User: How can an antibody grip a helical surface where aromatic and aliphatic side chains lie among many charged ones? The target is a lysozyme inhibitor LprI N-terminal domain-containing protein from Acetobacter.

Target: MSAILEDRPASFPGLATSHNHPAAISSRIGLLRAQNEILLQHAEALERYREACAASENPEGASAWHRLANLARNEAHWFSFRADVLEDSAKHILEPKKCA

Starting Fv: VH: EVQLVQSGAEVKKPGASVKVSCKASGYTSTGSDMHWVRQAPGQGLEWMGRITPNSGNTNYAQKFQGRVTMTRDTSISTAYMELSRLRSDDTAVYYCARGNLFYWGQGTLVTVSS VL: QSVLTQPPSVSEAPRQRVTISCSGSSSNIGDNNVHWYQQLPGKAPKLLIYYNDRRRAGVSDRFSGSKSGTSASLAISGLQSEDEADYYCAAYDYYPWETVFGGGTKLTVL

Here is the predicted structure of the unmutated complex.
């Protein structure tokens, strides 16, 4: 499901009317970066539960928390990459304008 | 245009440490990762790790865990990679690369010889 | 030893087409996208293809990419002498949380 959505151009109805404006593009990049950070923090929190399960000799619980952390990290990677693609694709719009 | 300029070539003896710098200029996001990738002479690319400049969060390749430290100084848009306890097979060109390897520095040759 | 497997070299005549394969596993190519880098002699690598088949802005349409299952392919048509380079596939691997590379493929244009 997420891979299908990631193949589509980033098209958000609230941003479509000004999608080429530098501030709008910068805001979209910022939101993607923020989501990446949130997911990485979530993965770190999940690893704390993994460590607790390992400490209490619960390898099945540890494995389950590890898989959840892995999913969070994979999603974080997708947002980071999408932010980088948008930034690279729009770099000519994001650079300061020169005087005529 | 994003530009990454790295510090100059270094010659080190086995057992020493090296710290390579990478200064970013142009439009850059502090949430965009800085990666470090090395390439031994005549060999392929080897990922070493990454740092997110905004948070300082790091992730190191297993091979380098315990020997590598990645840091940054956001006030001067500069990232650093330090590799300790050098040995001859650490001789390589060390690249910084921004984001998910979209922009690359020119590379820094580190030679480790006795 | 690289995590992703590429042929060490390929060669083909000018104006012909060549493909470079890249084989991985479910935790990298299977679940993630493949990216392709060109490294000209003495230069840093340069991103050509991202998300399996998307060309970076400024990259010639002679370059194309594809992915199927845990394998990927880079195709270069209309070969020119300036295409001689090393080519690397890369993907994120969530099992070790690393970006992994292929061993690289040296392209020779005969």
């Amino acid at each position: 499901m997420s891979a299908i959505l990631e193949d589509r151009p980033a098209s958000f109805p609230g941003l479509a009317t000004s999608h080429n404006h530098p501030a709008a593009i910068s805001s979209r990049i910022g939101l993607l970066r923020a989501q990446n950070e949130i997911l990485l923090q979530h993965a770190e929190a999940l690893e704390r539960y993994r460590e607790a399960c390992a400490a209490s000799e619960n390898p099945e619980g540890a494995s389950a928390w590890h898989r959840l952390a892995n999913l969070a990290r994979n999603e974080a990677h997708w947002f980071s990459f999408r932010a980088d693609v948008l930034e690279d694709s729009a770099k000519h719009i994001l650079e300061p304008k020169k005087c005529a | 245009e994003v530009q990454l300029v790295q510090s100059g070539a270094e010659v080190k003896k086995p057992g020493a440490s090296v710290k390579v710098s990478c200064k970013a200029s142009g439009y850059t996001s502090t949430g965009s990762d800085m990666h470090w990738v090395r390439q031994a002479p005549g060999q392929g690319l080897e990922w070493m790790g990454r740092i997110t400049p905004n948070s300082g969060n790091t992730n190191y390749a297993q091979k380098f865990q315990g020997r590598v430290t990645m840091t940054r100084d956001t006030s001067i848009s500069t990232a650093y990679m330090e590799l300790s306890r050098l040995r001859s097979d650490d001789t390589a060109v060390y690249y910084c690369a921004r984001g998910n390897l979209f922009y690359w520095g020119q590379g820094t040759l580190v030679t480790v010889s006795s | 030893q690289s995590v992703l497997t590429q042929p060490p070299s390929v060669s083909e005549a000018p104006r012909q087409r060549v493909t470079i394969s890249c084989s991985g596993s479910s935790s990298n190519i299977g679940d993630n996208n493949v990216h392709w880098y060109q490294q000209l002699p003495g230069k840093a690598p340069k991103l050509l293809i991202y998300y399996n088949d998307r060309r970076r802005a400024g990259v010639s349409d002679r370059f194309s990419g594809s992915k199927s299952g845990t394998s990927a392919s880079l195709a270069i048509s209309g070969l020119q002498s300036e295409d001689e380079a090393d080519y690397y596939c890369a993907a994120y691997d969530y099992y070790p949380w690393e970006t992994v590379f292929g061993g690289g493929t040296k392209l020779t244009v005969l």

Model: It has to cover the nonpolar groups while giving nearby charges polar partners. Here the target's H77, W78, F81 and V85 lie between an acidic stretch (D84, E87, D88) and a polar one (R67, N70, R73, N74). All structures and binding effects discussed are computed, not measured.

Numbering is sequential along each chain. Binder residues carry VH or VL, and unlabelled ones are the target's. Each mutant is compared with the template, the best design so far.

User: What do VL D31Q and VL Y94W do?

Model: This mutant is superior by the score and becomes the template. VL Y94 lay against N70 and N74, and the larger tryptophan also reaches R67 and L71. VL Q31 only grazes W78. Broader coverage plausibly helps, though neither replacement is tested alone.

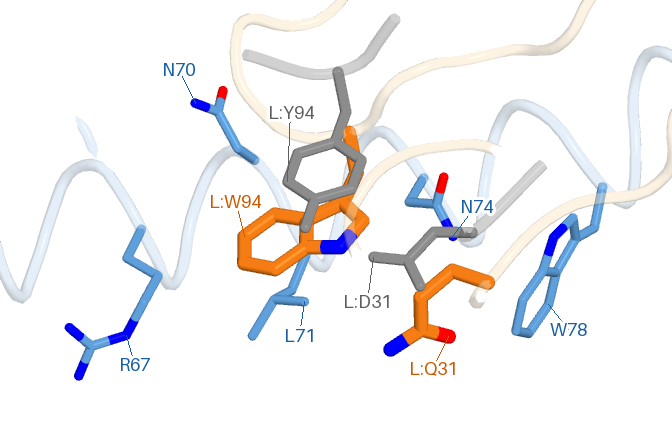
VL Y94W and D31Q near R67, N70, L71, N74 and W78, with old side chains gray, new ones orange and target residues blue. In every panel, a dashed line is a polar contact in that particular model; the text goes by what most predictions agree on, which may be fewer bonds.

User: What about VL Y92G?

Model: It is predicted to diminish binding. The tyrosine rested against N74 and H77, whereas glycine makes no lasting contact and the pose shifts. The ring probably helps seat the antibody.

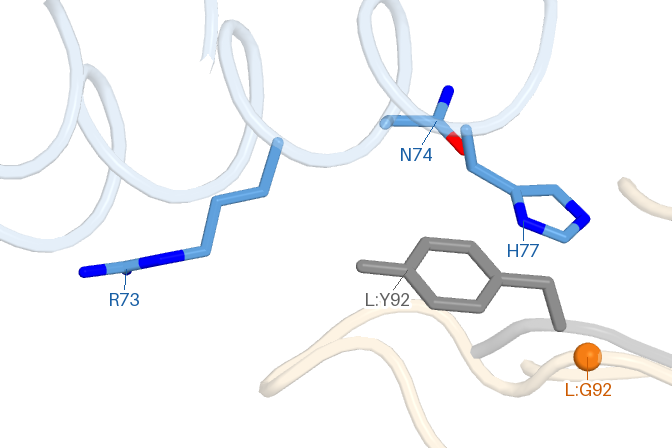
VL Y92G beside R73, N74 and H77.

User: And VH F102I?

Model: The mutant is inferior by the score. Isoleucine keeps the contacts with D84, V85 and D88 but loses F81, suggesting that it lacks the ring's reach.

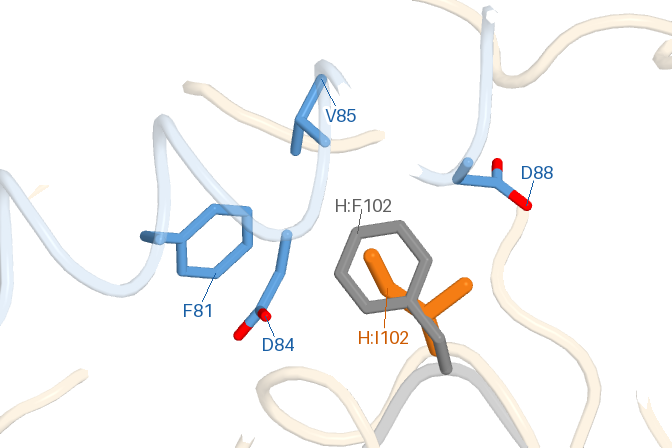
VH F102I with F81, D84, V85 and D88.

User: How do VH G99L and VH F102Q fare?

Model: The pair is predicted to be deleterious. Leucine settles against D84, and glutamine trades the ring's packing for a hydrogen bond to D88. VH N100 also loses hydrogen bonds to S80 and D84, so either loss could matter.

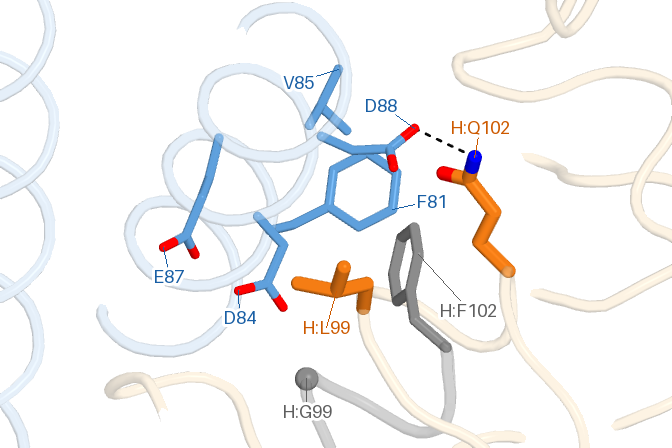
VH G99L and F102Q near F81, D84, V85, E87 and D88.

User: What follows from VL R54Y with VL R56I?

Model: This mutant is far inferior by the score. Tyrosine gains contact with E6 and W78, but isoleucine cannot maintain the arginine's salt bridge to D88, and the pose shifts. Losing that charge pair is a likely contributor.

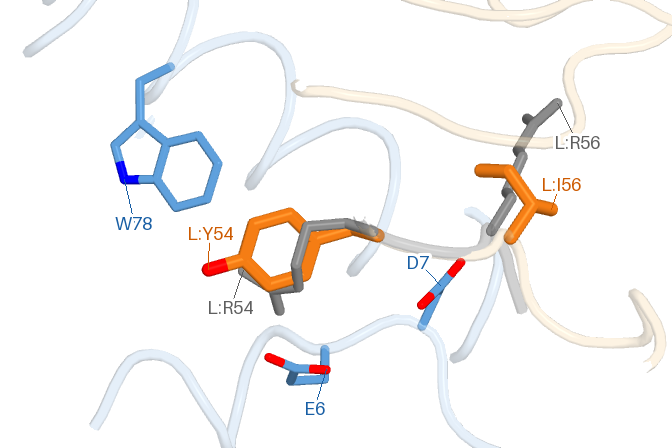
VL R54Y and R56I near E6, D7 and W78, with the old binder laid onto the new pose.

User: Take VH T28D and VH S29I.

Model: Together they are predicted to diminish binding. The serine hydrogen-bonded to R33 and E87, while isoleucine merely leans on E87. The aspartate, like the threonine, hardly meets E87, though it may bring unwelcome negative charge.

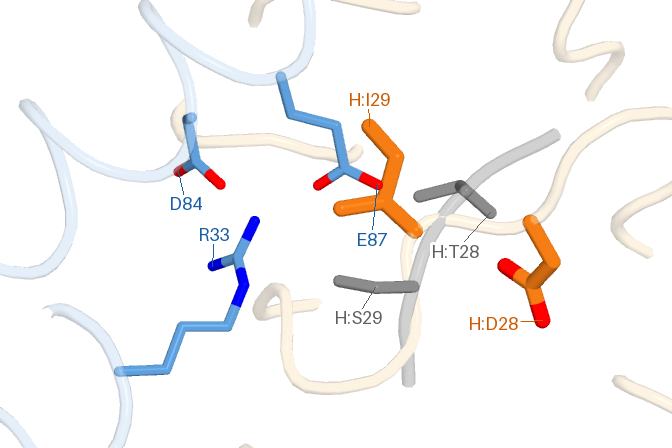
VH T28D and S29I near R33, D84 and E87.

User: What about VH N100Q, VL R55S and VL Y95I?

Model: The combination is inferior by the score. Glutamine retains F81 contact and a hydrogen bond to D84, but loses the asparagine's bond to S80 and its backbone bond to D84. Its length may fit poorly. Both VL positions had little or no contact to lose.

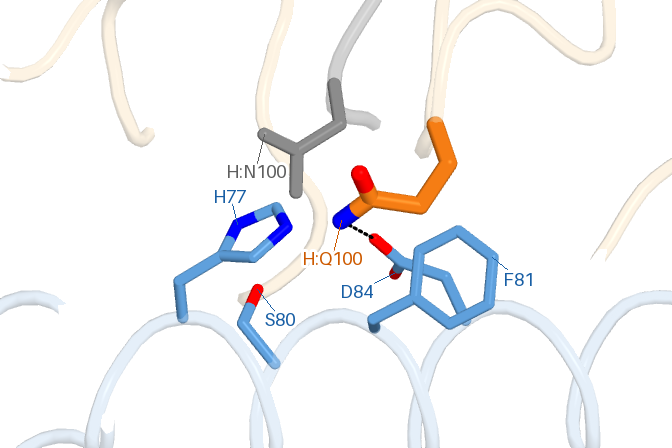
VH N100Q with H77, S80, F81 and D84.

User: And VH N100H, VL R54K and VL W94Y?

Model: These are predicted to be deleterious. Histidine hydrogen-bonds to H77 and D84, but the backbone bond to D84 disappears again. VL Y94 gives up R67 and L71, and VL K54 has no steady partner. The blame cannot be assigned to one replacement.

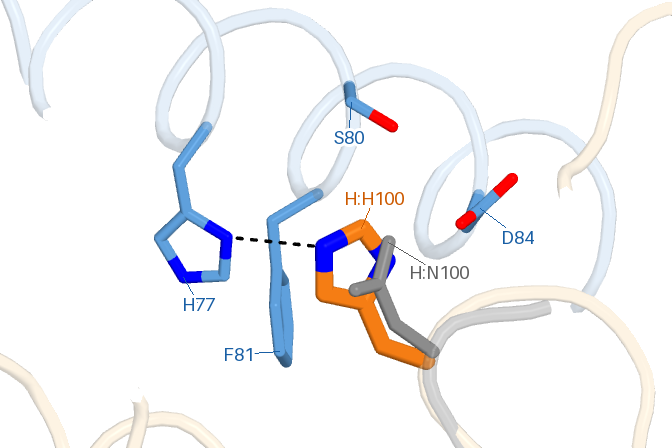
VH N100H with H77, S80, F81 and D84.

User: How about VH N100S, VL N33G and VL R54K?

Model: This set is predicted to boost binding and becomes the template. Serine loses the S80 bond but keeps F81 contact and both side-chain and backbone bonding to D84, which may favor a small residue here. VL K54 now meets F12, while VL position 33 stays out of steady contact. VL Y51 gains a bond to the R8 backbone. The credit belongs to the set.

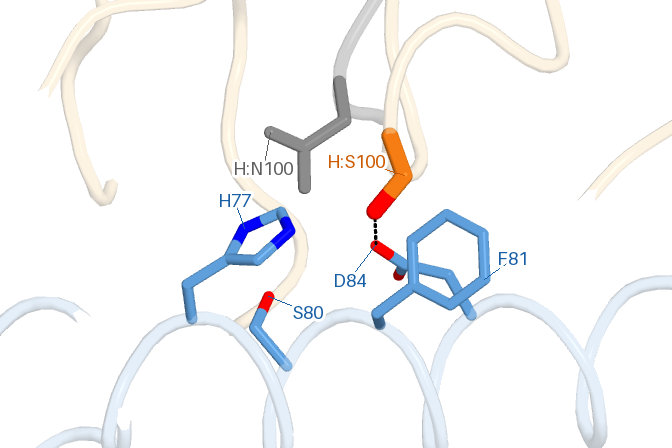
VH N100S with H77, S80, F81 and D84.

User: What do VH F102I, VL Q31D and VL W94Y do?

Model: By the score, the mutant is inferior. Each replacement gives up packing: isoleucine loses F81, aspartate only brushes L5, and tyrosine keeps N74 but loses L5, N70 and L71.

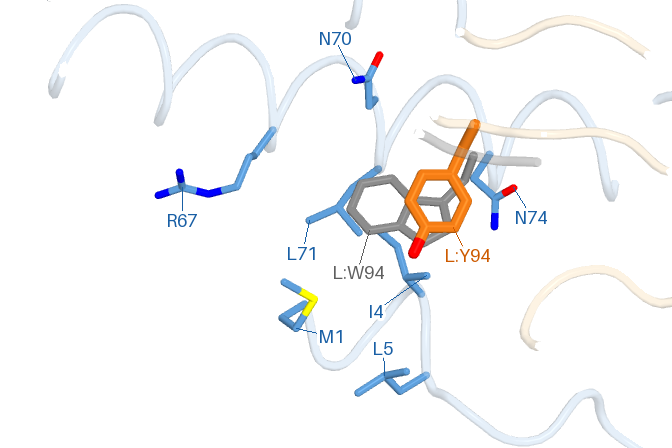
VL W94Y near M1, I4, L5, R67, N70, L71 and N74.

User: Consider VH S32Y, VH N54R and VL H35F.

Model: They are predicted to be neutral. Arginine gains a salt bridge to E37, tyrosine forfeits the serine's hydrogen bond to D84, and phenylalanine covers F81 as histidine did. Gain and loss may cancel.

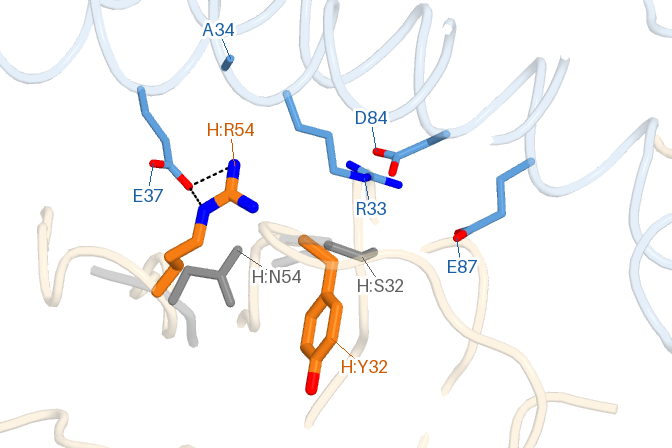
VH S32Y and N54R near R33, A34, E37, D84 and E87.

User: What about VL Y95I alone?

Model: The score is essentially unchanged. In this template the tyrosine lies against H66 and N70, whereas isoleucine just skims R67. Those ring contacts appear dispensable.

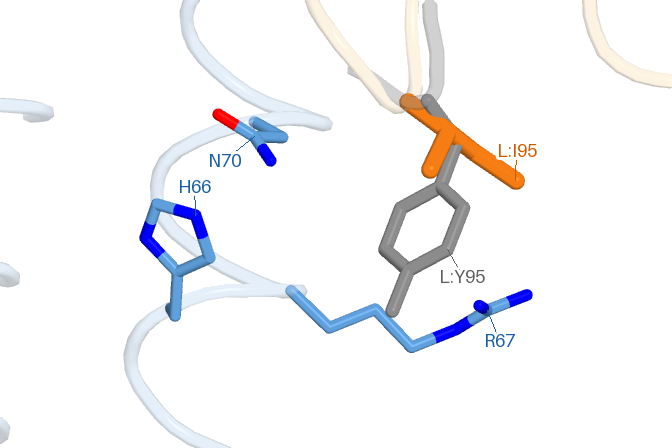
VL Y95I beside H66, R67 and N70.

User: And VH Y27L?

Model: Predicted binding stays about the same. The tyrosine touched the target's L94, and leucine finds no steady partner, so this peripheral contact seems to add little.

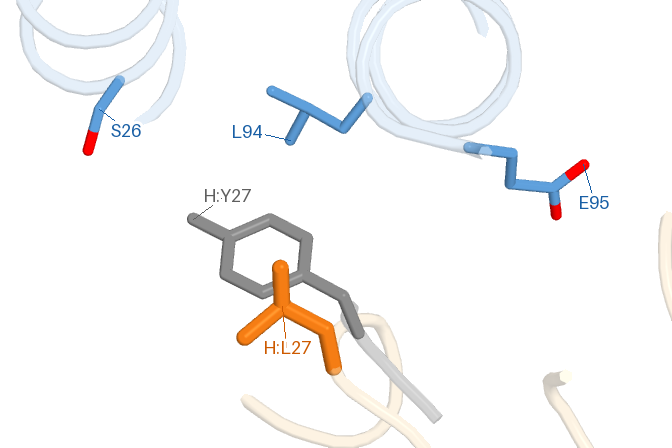
VH Y27L near S26, L94 and E95.

User: How does VL W97N fare?

Model: It is predicted to be beneficial and becomes the template. Tryptophan rested against R73, and asparagine contacts N70 as well, while VL W94 regains R67. A compact amide may suit this polar patch better, even though VH S32 loses its D84 bond and VH F102 its F81 contact.

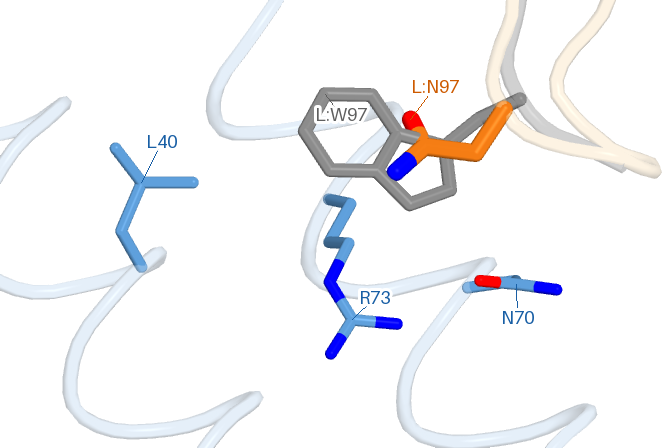
VL W97N with L40, N70 and R73.

User: What about VH G99R, VL Q31R and VL Y92L?

Model: The predicted effect is neutral. VH R99 forms salt bridges with E87 and D88, and VL R31 meets I4. VL L92 keeps H77 but loses N74, and VH S29 loses its bond to E87. The new charge pairs bring no net gain in this combination.

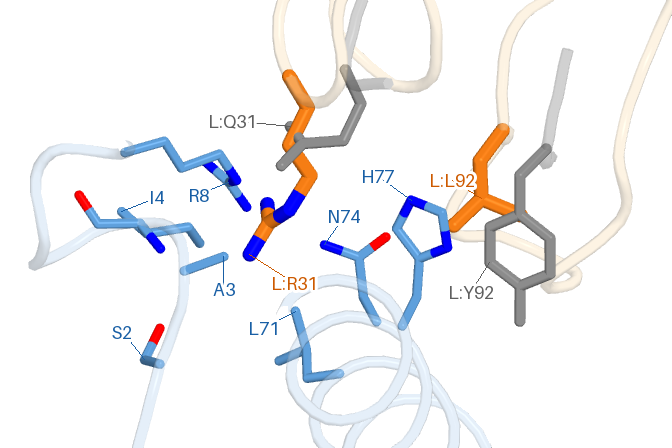
VL Q31R and Y92L near S2, A3, I4, R8, L71, N74 and H77.

User: And VL Y50N with VL Y92L?

Model: This mutant is level with the template by the score. Asparagine keeps F81 but loses V85, and leucine again holds only H77. VH F102 regains F81 and D84, perhaps compensating. Leucine seems to supply bulk that glycine lacked.

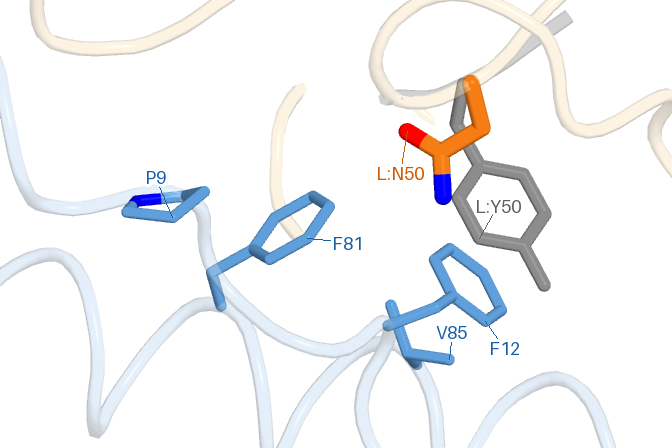
VL Y50N near P9, F12, F81 and V85.

User: What of VH G31R, VL Q31D and VL N97K?

Model: They are predicted to diminish binding. Lysine loses N70 and puts positive charge beside R73, while the new arginine lies against R33. Aspartate, like glutamine before it, makes only glancing contacts. Repulsion is a plausible cause, but it is not isolated.

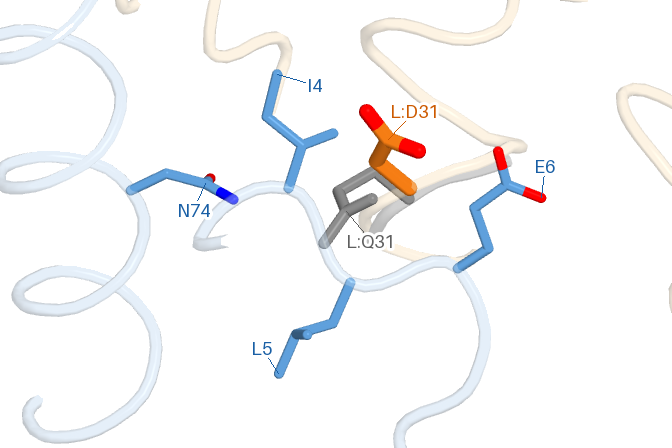
VL Q31D near I4, L5, E6 and N74.

User: Which design is best overall?

Model: The template carrying VH N100S and VL D31Q, N33G, R54K, Y94W and W97N. It is far superior to the start by the score, and its interface is predicted with confidence.

Final Fv: VH: EVQLVQSGAEVKKPGASVKVSCKASGYTSTGSDMHWVRQAPGQGLEWMGRITPNSGNTNYAQKFQGRVTMTRDTSISTAYMELSRLRSDDTAVYYCARGSLFYWGQGTLVTVSS VL: QSVLTQPPSVSEAPRQRVTISCSGSSSNIGQNGVHWYQQLPGKAPKLLIYYNDKRRAGVSDRFSGSKSGTSASLAISGLQSEDEADYYCAAYDWYPNETVFGGGTKLTVL

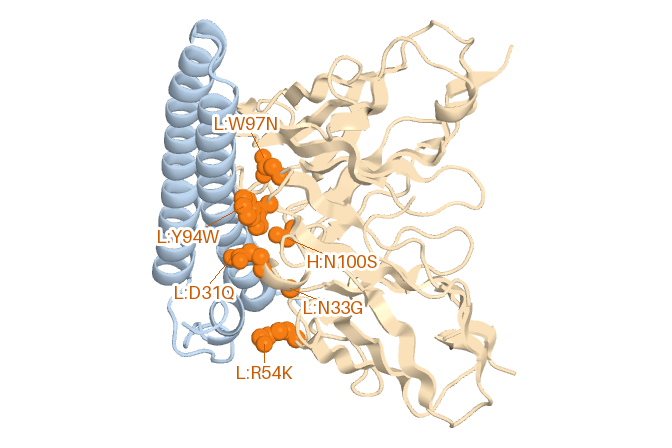
The final complex, with the target pale blue, the binder pale orange and side chains that differ from the start as orange spheres.

User: So what does this target want from a binder?

Model: The predictions favor polar partners along the acidic stretch: a small hydrogen-bonding residue at VH 100 for D84, serine at VH 29 for E87, and arginine at VL 56 for D88. They favor phenylalanine at VH 102 over V85 and D88, with VL H35, Y50 and Y51 covering F81.

Toward the polar stretch, they favor tyrosine or leucine at VL 92 against H77, tryptophan at VL 94 spanning R67 to N74, and a compact neutral amide at VL 97 beside N70 and R73. The rings at VH 27 and VL 95 appear optional.

Single replacements argue against glycine at VL 92 and isoleucine at VH 102. Less directly, combined mutants argue against losing the D88 salt bridge, enlarging VH 100, making VH 29 nonpolar, and placing positive charge next to R73 or R33.